The target is the SseB protein N-terminal domain-containing protein from Leifsonia.

Target sequence: MPLSEKVTDYTATVLKNDVVTYTRVLRLTTESGHTAFLAFEPTPRAAWLEVTASYTNVFLPSDEFDRTYHLLQTESPVYLTAINFIGLRAYNLSTGPELPGEGPGDEDALVELAARIREQVTGPQD

Starting minibinder sequence: MSIREELIEFLFENKEKFFDEFDLNSEDSIDRVIILLIYQIKQMSEERLREVYKKFKELLKSQ

All structures and effects described here were predicted by computation and judged at the binding interface, not measured.

The first variant made the replacement F22V in helix 1 of the starting binder, where phenylalanine rested against target P2. Predicted binding was reduced. Valine still reached P2, and new polar contacts appeared elsewhere, but binder R32 lost target P97. The smaller side chain probably covered the proline less well than an aromatic ring. The starting design remained the template.

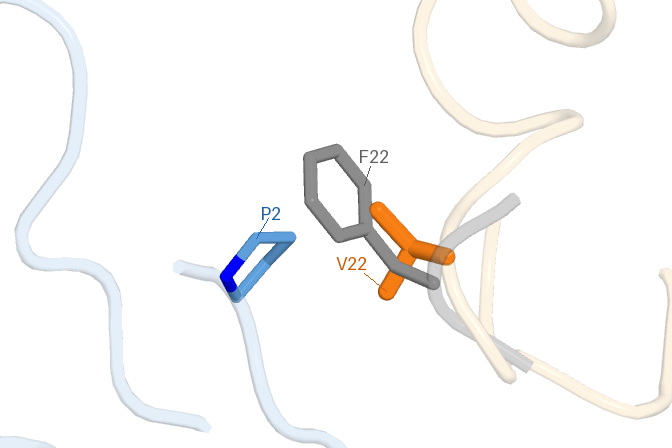
F22V beside target P2, with the old side chain in gray, the new one in orange and the target in blue. Dashes in these pictures mark polar contacts in a single prediction; the text goes by what most predictions agree on, which may be fewer bonds.

L36Q changed a leucine in binder helix 2 that lay against target T81, I83, A90, Y91 and N92. This reduced predicted binding. The variant could not be placed on the target with confidence, so its contacts are uncertain. A polar amide would plausibly be costly to bury in this largely nonpolar strand surface.

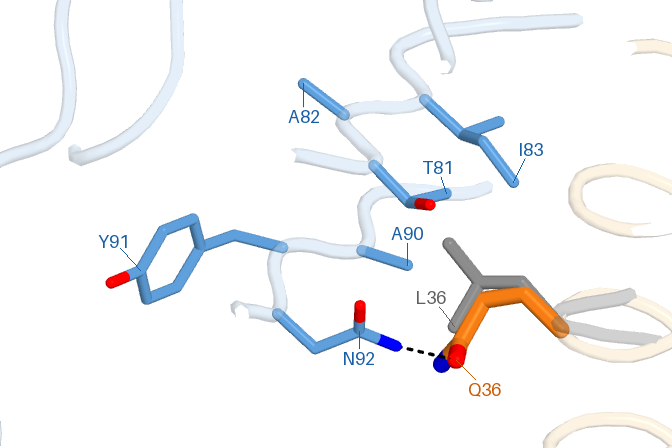
L36Q with target T81, A82, I83, A90, Y91 and N92.

L36M put methionine in place of the same leucine, on the same patch of target strands. Predicted binding was reduced. Methionine gained target A82 but gave up N92, and binder E5 and R32 lost their contacts with target L113 and P97, respectively. Being hydrophobic was apparently not enough, and leucine's compact, branched shape may matter.

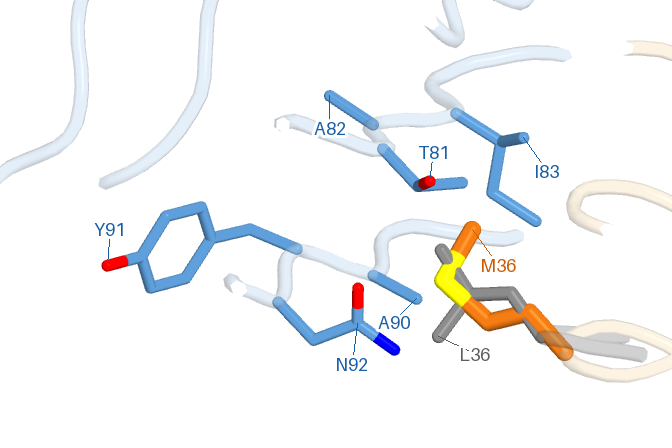
L36M with target T81, A82, I83, A90, Y91 and N92.

E21V replaced a glutamate in binder helix 1 that had no consistent contact with the target. Predicted binding improved, and this variant became the template. Valine only grazed target M1. Nearby, binder S29 gained target S4 and binder F22 now reached target F85, while binder F19 and L24 lost contacts. Valine's own contact explains little, so the benefit may have come from a small resettling against the target's N-terminus.

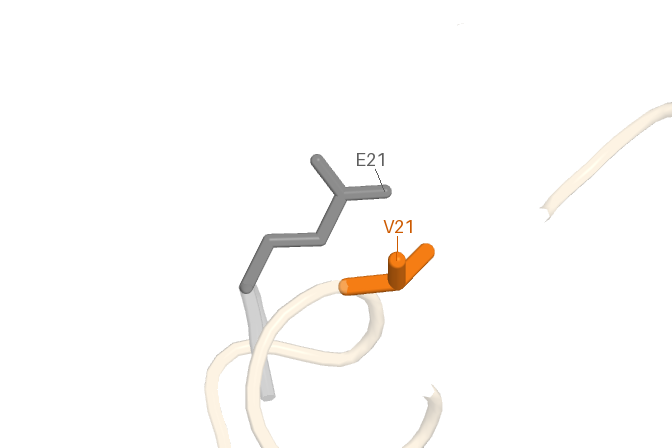
E21V, with no target residue close enough to be drawn.

M1Q altered the binder's first residue, which had no steady partner on the target. Predicted binding was essentially unchanged, and the template was kept. Glutamine found no partner either, as might be expected at a loose chain end. A salt bridge appeared between binder D31 and target R118 without evident benefit.

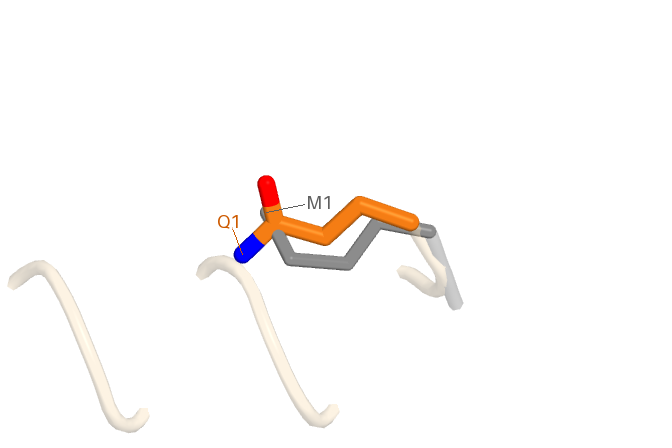
M1Q, with no target residue near enough to show.

R4I/L37F combined a replacement in binder helix 1, where R4 touched target L110, with one in helix 2, where L37 touched target I83. The pair reduced predicted binding. Isoleucine kept L110 and phenylalanine extended to target F85 and L88, but binder L36 lost target N92. The larger ring may have nudged its neighbor, although the effects of the replacements cannot be separated.

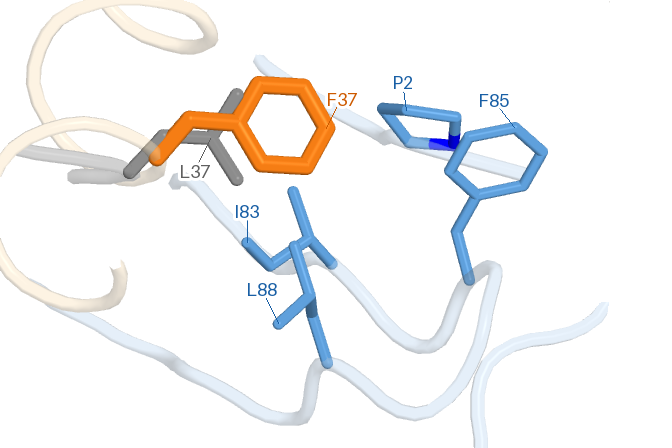
L37F with target P2, I83, F85 and L88.

F56Y added a hydroxyl to a ring in binder helix 3 that nestled among target F85, I86 and L88. Predicted binding was greatly reduced. Tyrosine held only F85. A hydroxyl needs both room and a hydrogen-bond partner, and this hydrophobic cluster likely offered neither.

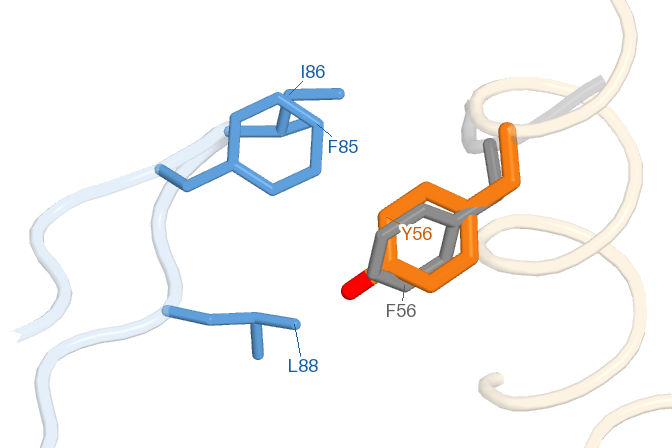
F56Y with target F85, I86 and L88.

R4L/F22Y changed binder R4, which touched target L110, and binder F22, which touched target P2 and F85. A large reduction in predicted binding followed. Leucine made no lasting contact, tyrosine kept P2 but lost F85, and binder R32 and M44 lost target P97 and L88, respectively. Either replacement could have been responsible, since each gave up a nonpolar partner.

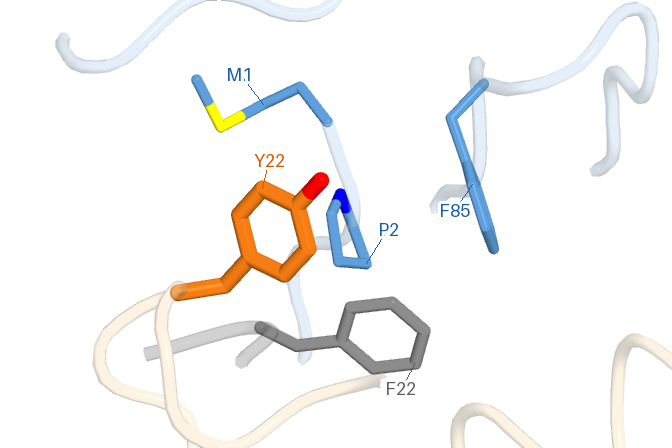
F22Y with target M1, P2 and F85.

L36F placed an aromatic ring where the binder's leucine met target T81, I83, A90, Y91 and N92. Predicted binding was sharply reduced. Phenylalanine touched the same residues, but binder R32 lost target P97 and binder V52 lost target L88. The ring may have propped the surfaces apart. With glutamine and methionine also doing worse, the site seemed to select for both shape and hydrophobicity.

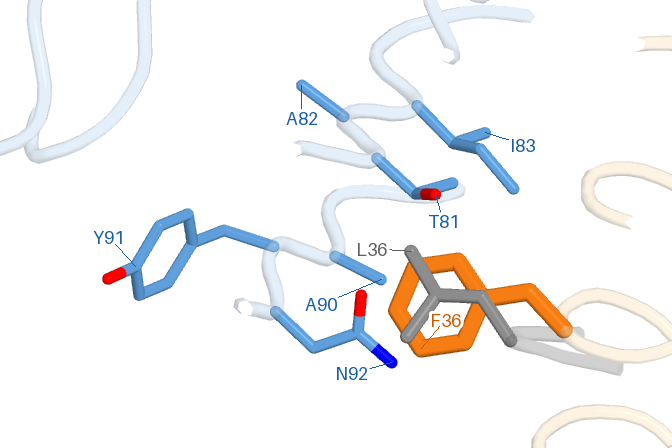
L36F with target T81, A82, I83, A90, Y91 and N92.

F22H exchanged the binder ring lying against target P2 and F85 for histidine. This greatly reduced predicted binding. Histidine had no stable contact, and new contacts from binder F12, F19 and L24 did not compensate. Together with the valine result, this suggested that position 22 needed a side chain both large and nonpolar.

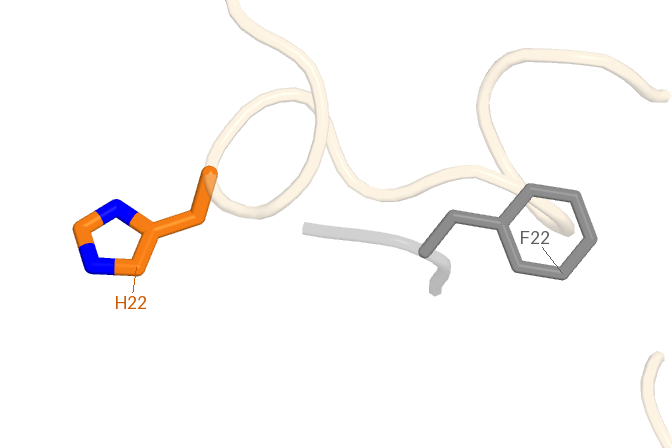
F22H, with the old binder laid onto the new pose and no target residue close enough to be drawn.

Q40M replaced a glutamine in binder helix 2 that hydrogen-bonded to the backbone of target R89 and touched A90. Predicted binding stayed about the same, so the template stood. Methionine lay along target L88, R89 and A90, while binder M44 lost L88. The added nonpolar contact may have roughly balanced that loss and the missing hydrogen bond.

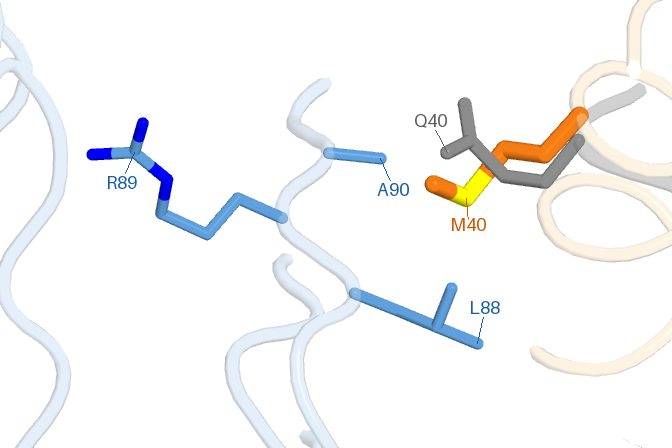
Q40M with target L88, R89 and A90.

Y39S/K55E changed Y39 in binder helix 2, which leaned on target P100, and K55 in helix 3, which touched target I86. Predicted binding improved, and both replacements joined E21V in the template. Serine made no steady contact, and glutamate still touched I86, so the contacts do not explain the gain. Removing a bulky ring beside the target loop or reversing the charge might have helped, but neither was tested alone.

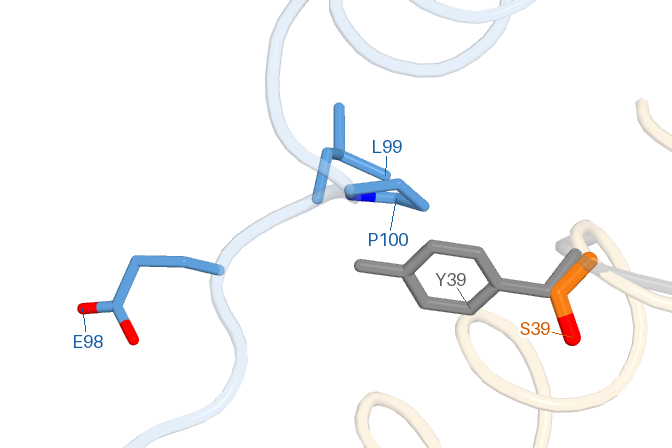
Y39S with target E98, L99 and P100.

Q40L revisited binder position 40, where glutamine in the new template touched only target A90, without the earlier hydrogen bond. The result was improved predicted binding, and the replacement was carried forward. Leucine contacted target L88, R89 and A90, as methionine had. Its less flexible side chain may have filled the space at lower cost, though methionine was tested in a different template, where glutamine had a hydrogen bond to lose.

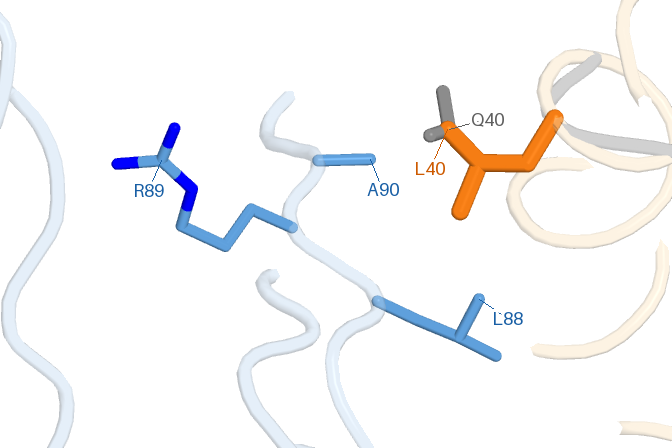
Q40L with target L88, R89 and A90.

L37M/K54A replaced binder L37, which touched target I83, and K54 in helix 3, which had no regular target contact. Predicted binding showed no real change, and neither replacement was kept. Alanine stayed clear of the target. Methionine added target F85 and L88, but binder L40 lost L88 and binder F56 lost target I86. The longer side chain seemed to redistribute contacts within an already occupied cluster.

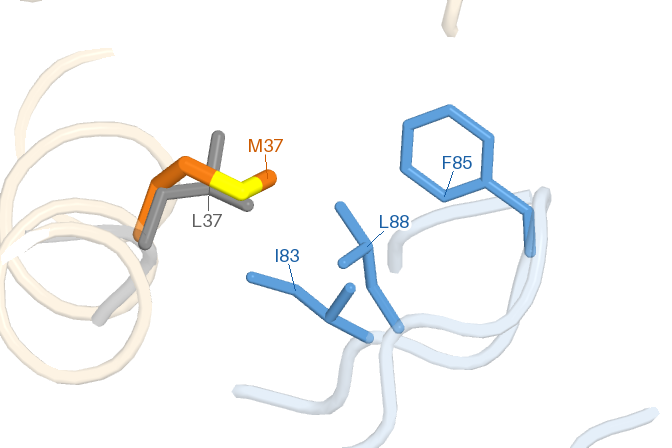
L37M with target I83, F85 and L88.

F10Y/F56M paired a change at binder F10, which had no consistent partner, with one at binder F56, set among target F85, I86 and L88. Predicted binding was reduced. Tyrosine remained out of contact, and methionine retained only F85. Binder N25 also lost a hydrogen bond to target E5. Position 56 is the likelier cause, because F56Y had shed the same partners, but this variant did not isolate it.

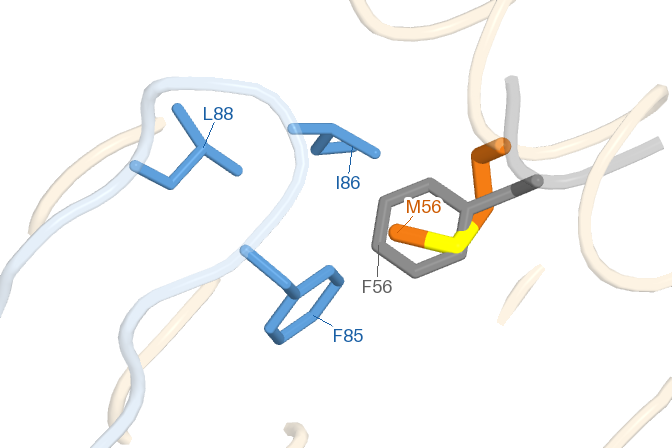
F56M with target F85, I86 and L88.

V21G removed the binder side chain that brushed target M1. Predicted binding was reduced by a wide margin. Glycine made no steady contact, and binder F22, N25 and L36 lost target F85, E5 and N92, respectively, despite gains at binder F19 and I38. Glycine's flexibility probably loosened the end of helix 1. Since the original glutamate also did less well than valine, a nonpolar side chain here may help position its neighbors.

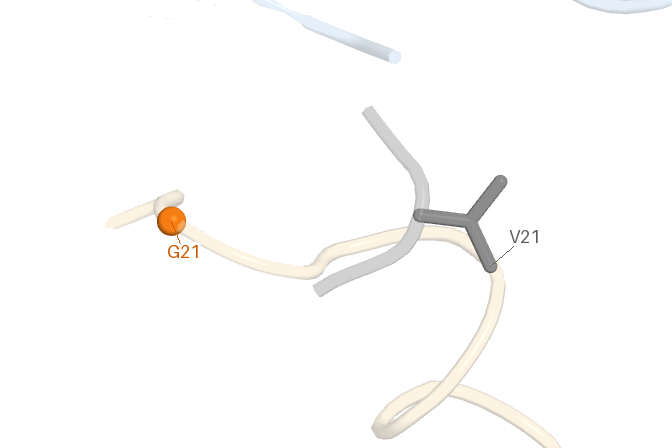
V21G, with the old binder laid onto the new pose and no target residue near enough to show.

F22A/V33M changed binder F22, which now touched target M1, P2 and F85, and V33 in helix 2, which touched target P2 and I83. The combination strongly reduced predicted binding, and the binder shifted on the target. Alanine lost hold of the target, while methionine added target T81. Binder N25, S29 and L36 lost target E5, S4 and I83, respectively. Losing the ring fits the earlier results at position 22, but crowding by methionine may also have contributed.

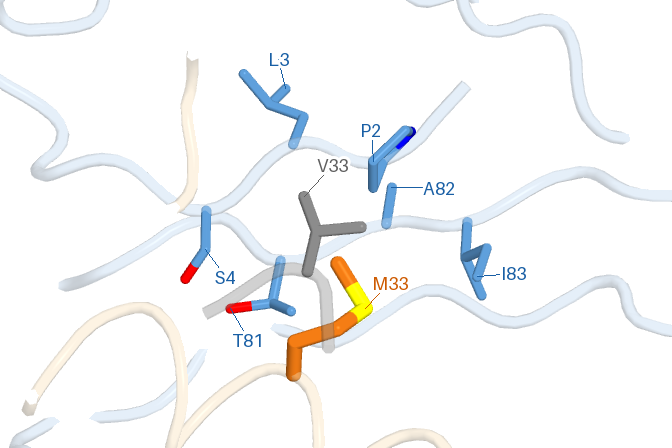
V33M with target P2, L3, S4, T81, A82 and I83.

K54A alone shortened the lysine in binder helix 3 that had no regular target contact. Predicted binding was about the same, and the template was retained. Alanine made no contact either, consistent with a position outside the interface. This also suggested that L37M had been roughly neutral in the earlier pair.

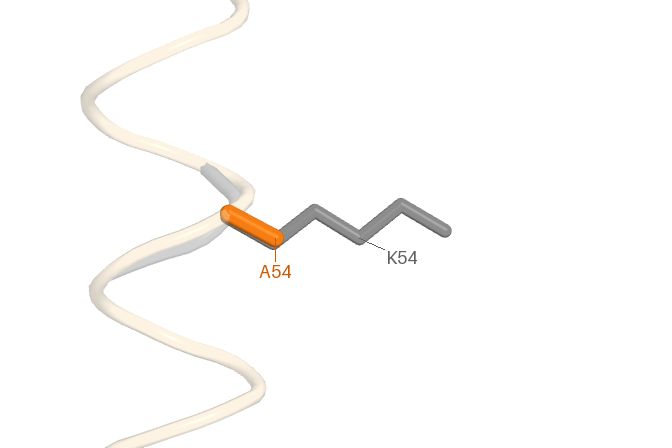
K54A, with no target residue close enough to be drawn.

S29A removed the hydroxyl from a serine in binder helix 2 that rested against target S4. It left predicted binding effectively unchanged and was not adopted. Alanine made only glancing contact with S4, so the hydroxyl apparently contributed little.

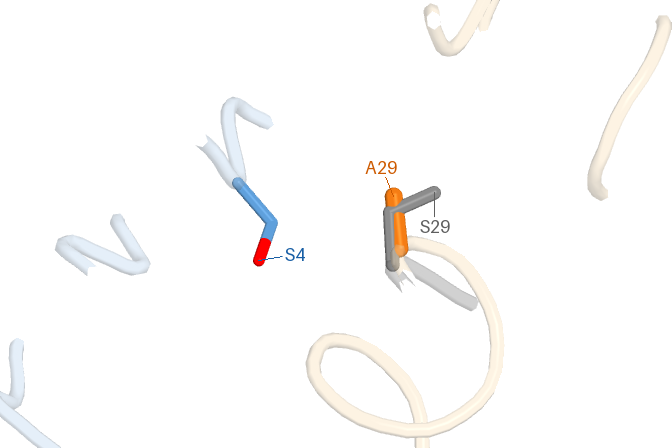
S29A with target S4.

The best design overall was the last template, E21V/Y39S/Q40L/K55E. Its predicted binding was greatly improved over the start, and its interface was modelled with confidence.

Final minibinder sequence: MSIREELIEFLFENKEKFFDVFDLNSEDSIDRVIILLISLIKQMSEERLREVYKEFKELLKSQ

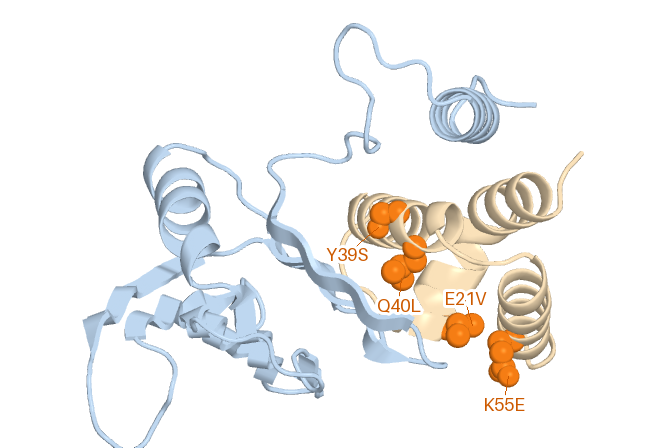
The whole final complex, with the target in pale blue, the binder in pale orange and side chains that differ from the start as orange spheres.

Against this target, the predictions favored closely fitted nonpolar side chains. Binder position 36 did best with leucine against target T81, I83 and A90 to N92, and position 40 with leucine along target L88 to A90. Phenylalanine was preferred at binder position 22, against target M1, P2 and F85, and at position 56, among target F85, I86 and L88. Valine was favored at binder position 21, and serine at 39 with glutamate at 55 was favored as a pair. Helix 1 of the binder also lay along the target helix from L110 to R118, and binder R32 hydrogen-bonded to target S4, but the needs of these contacts were little explored.

The predictions argued against polar, bulkier or more flexible substitutes at binder position 36, smaller or more polar ones at 22, tyrosine at 56 and glycine at 21. The replacements tried at binder positions 1, 29 and 54 mattered little. Extra contacts from a larger side chain were no guarantee of better predicted binding, especially when neighboring residues lost theirs.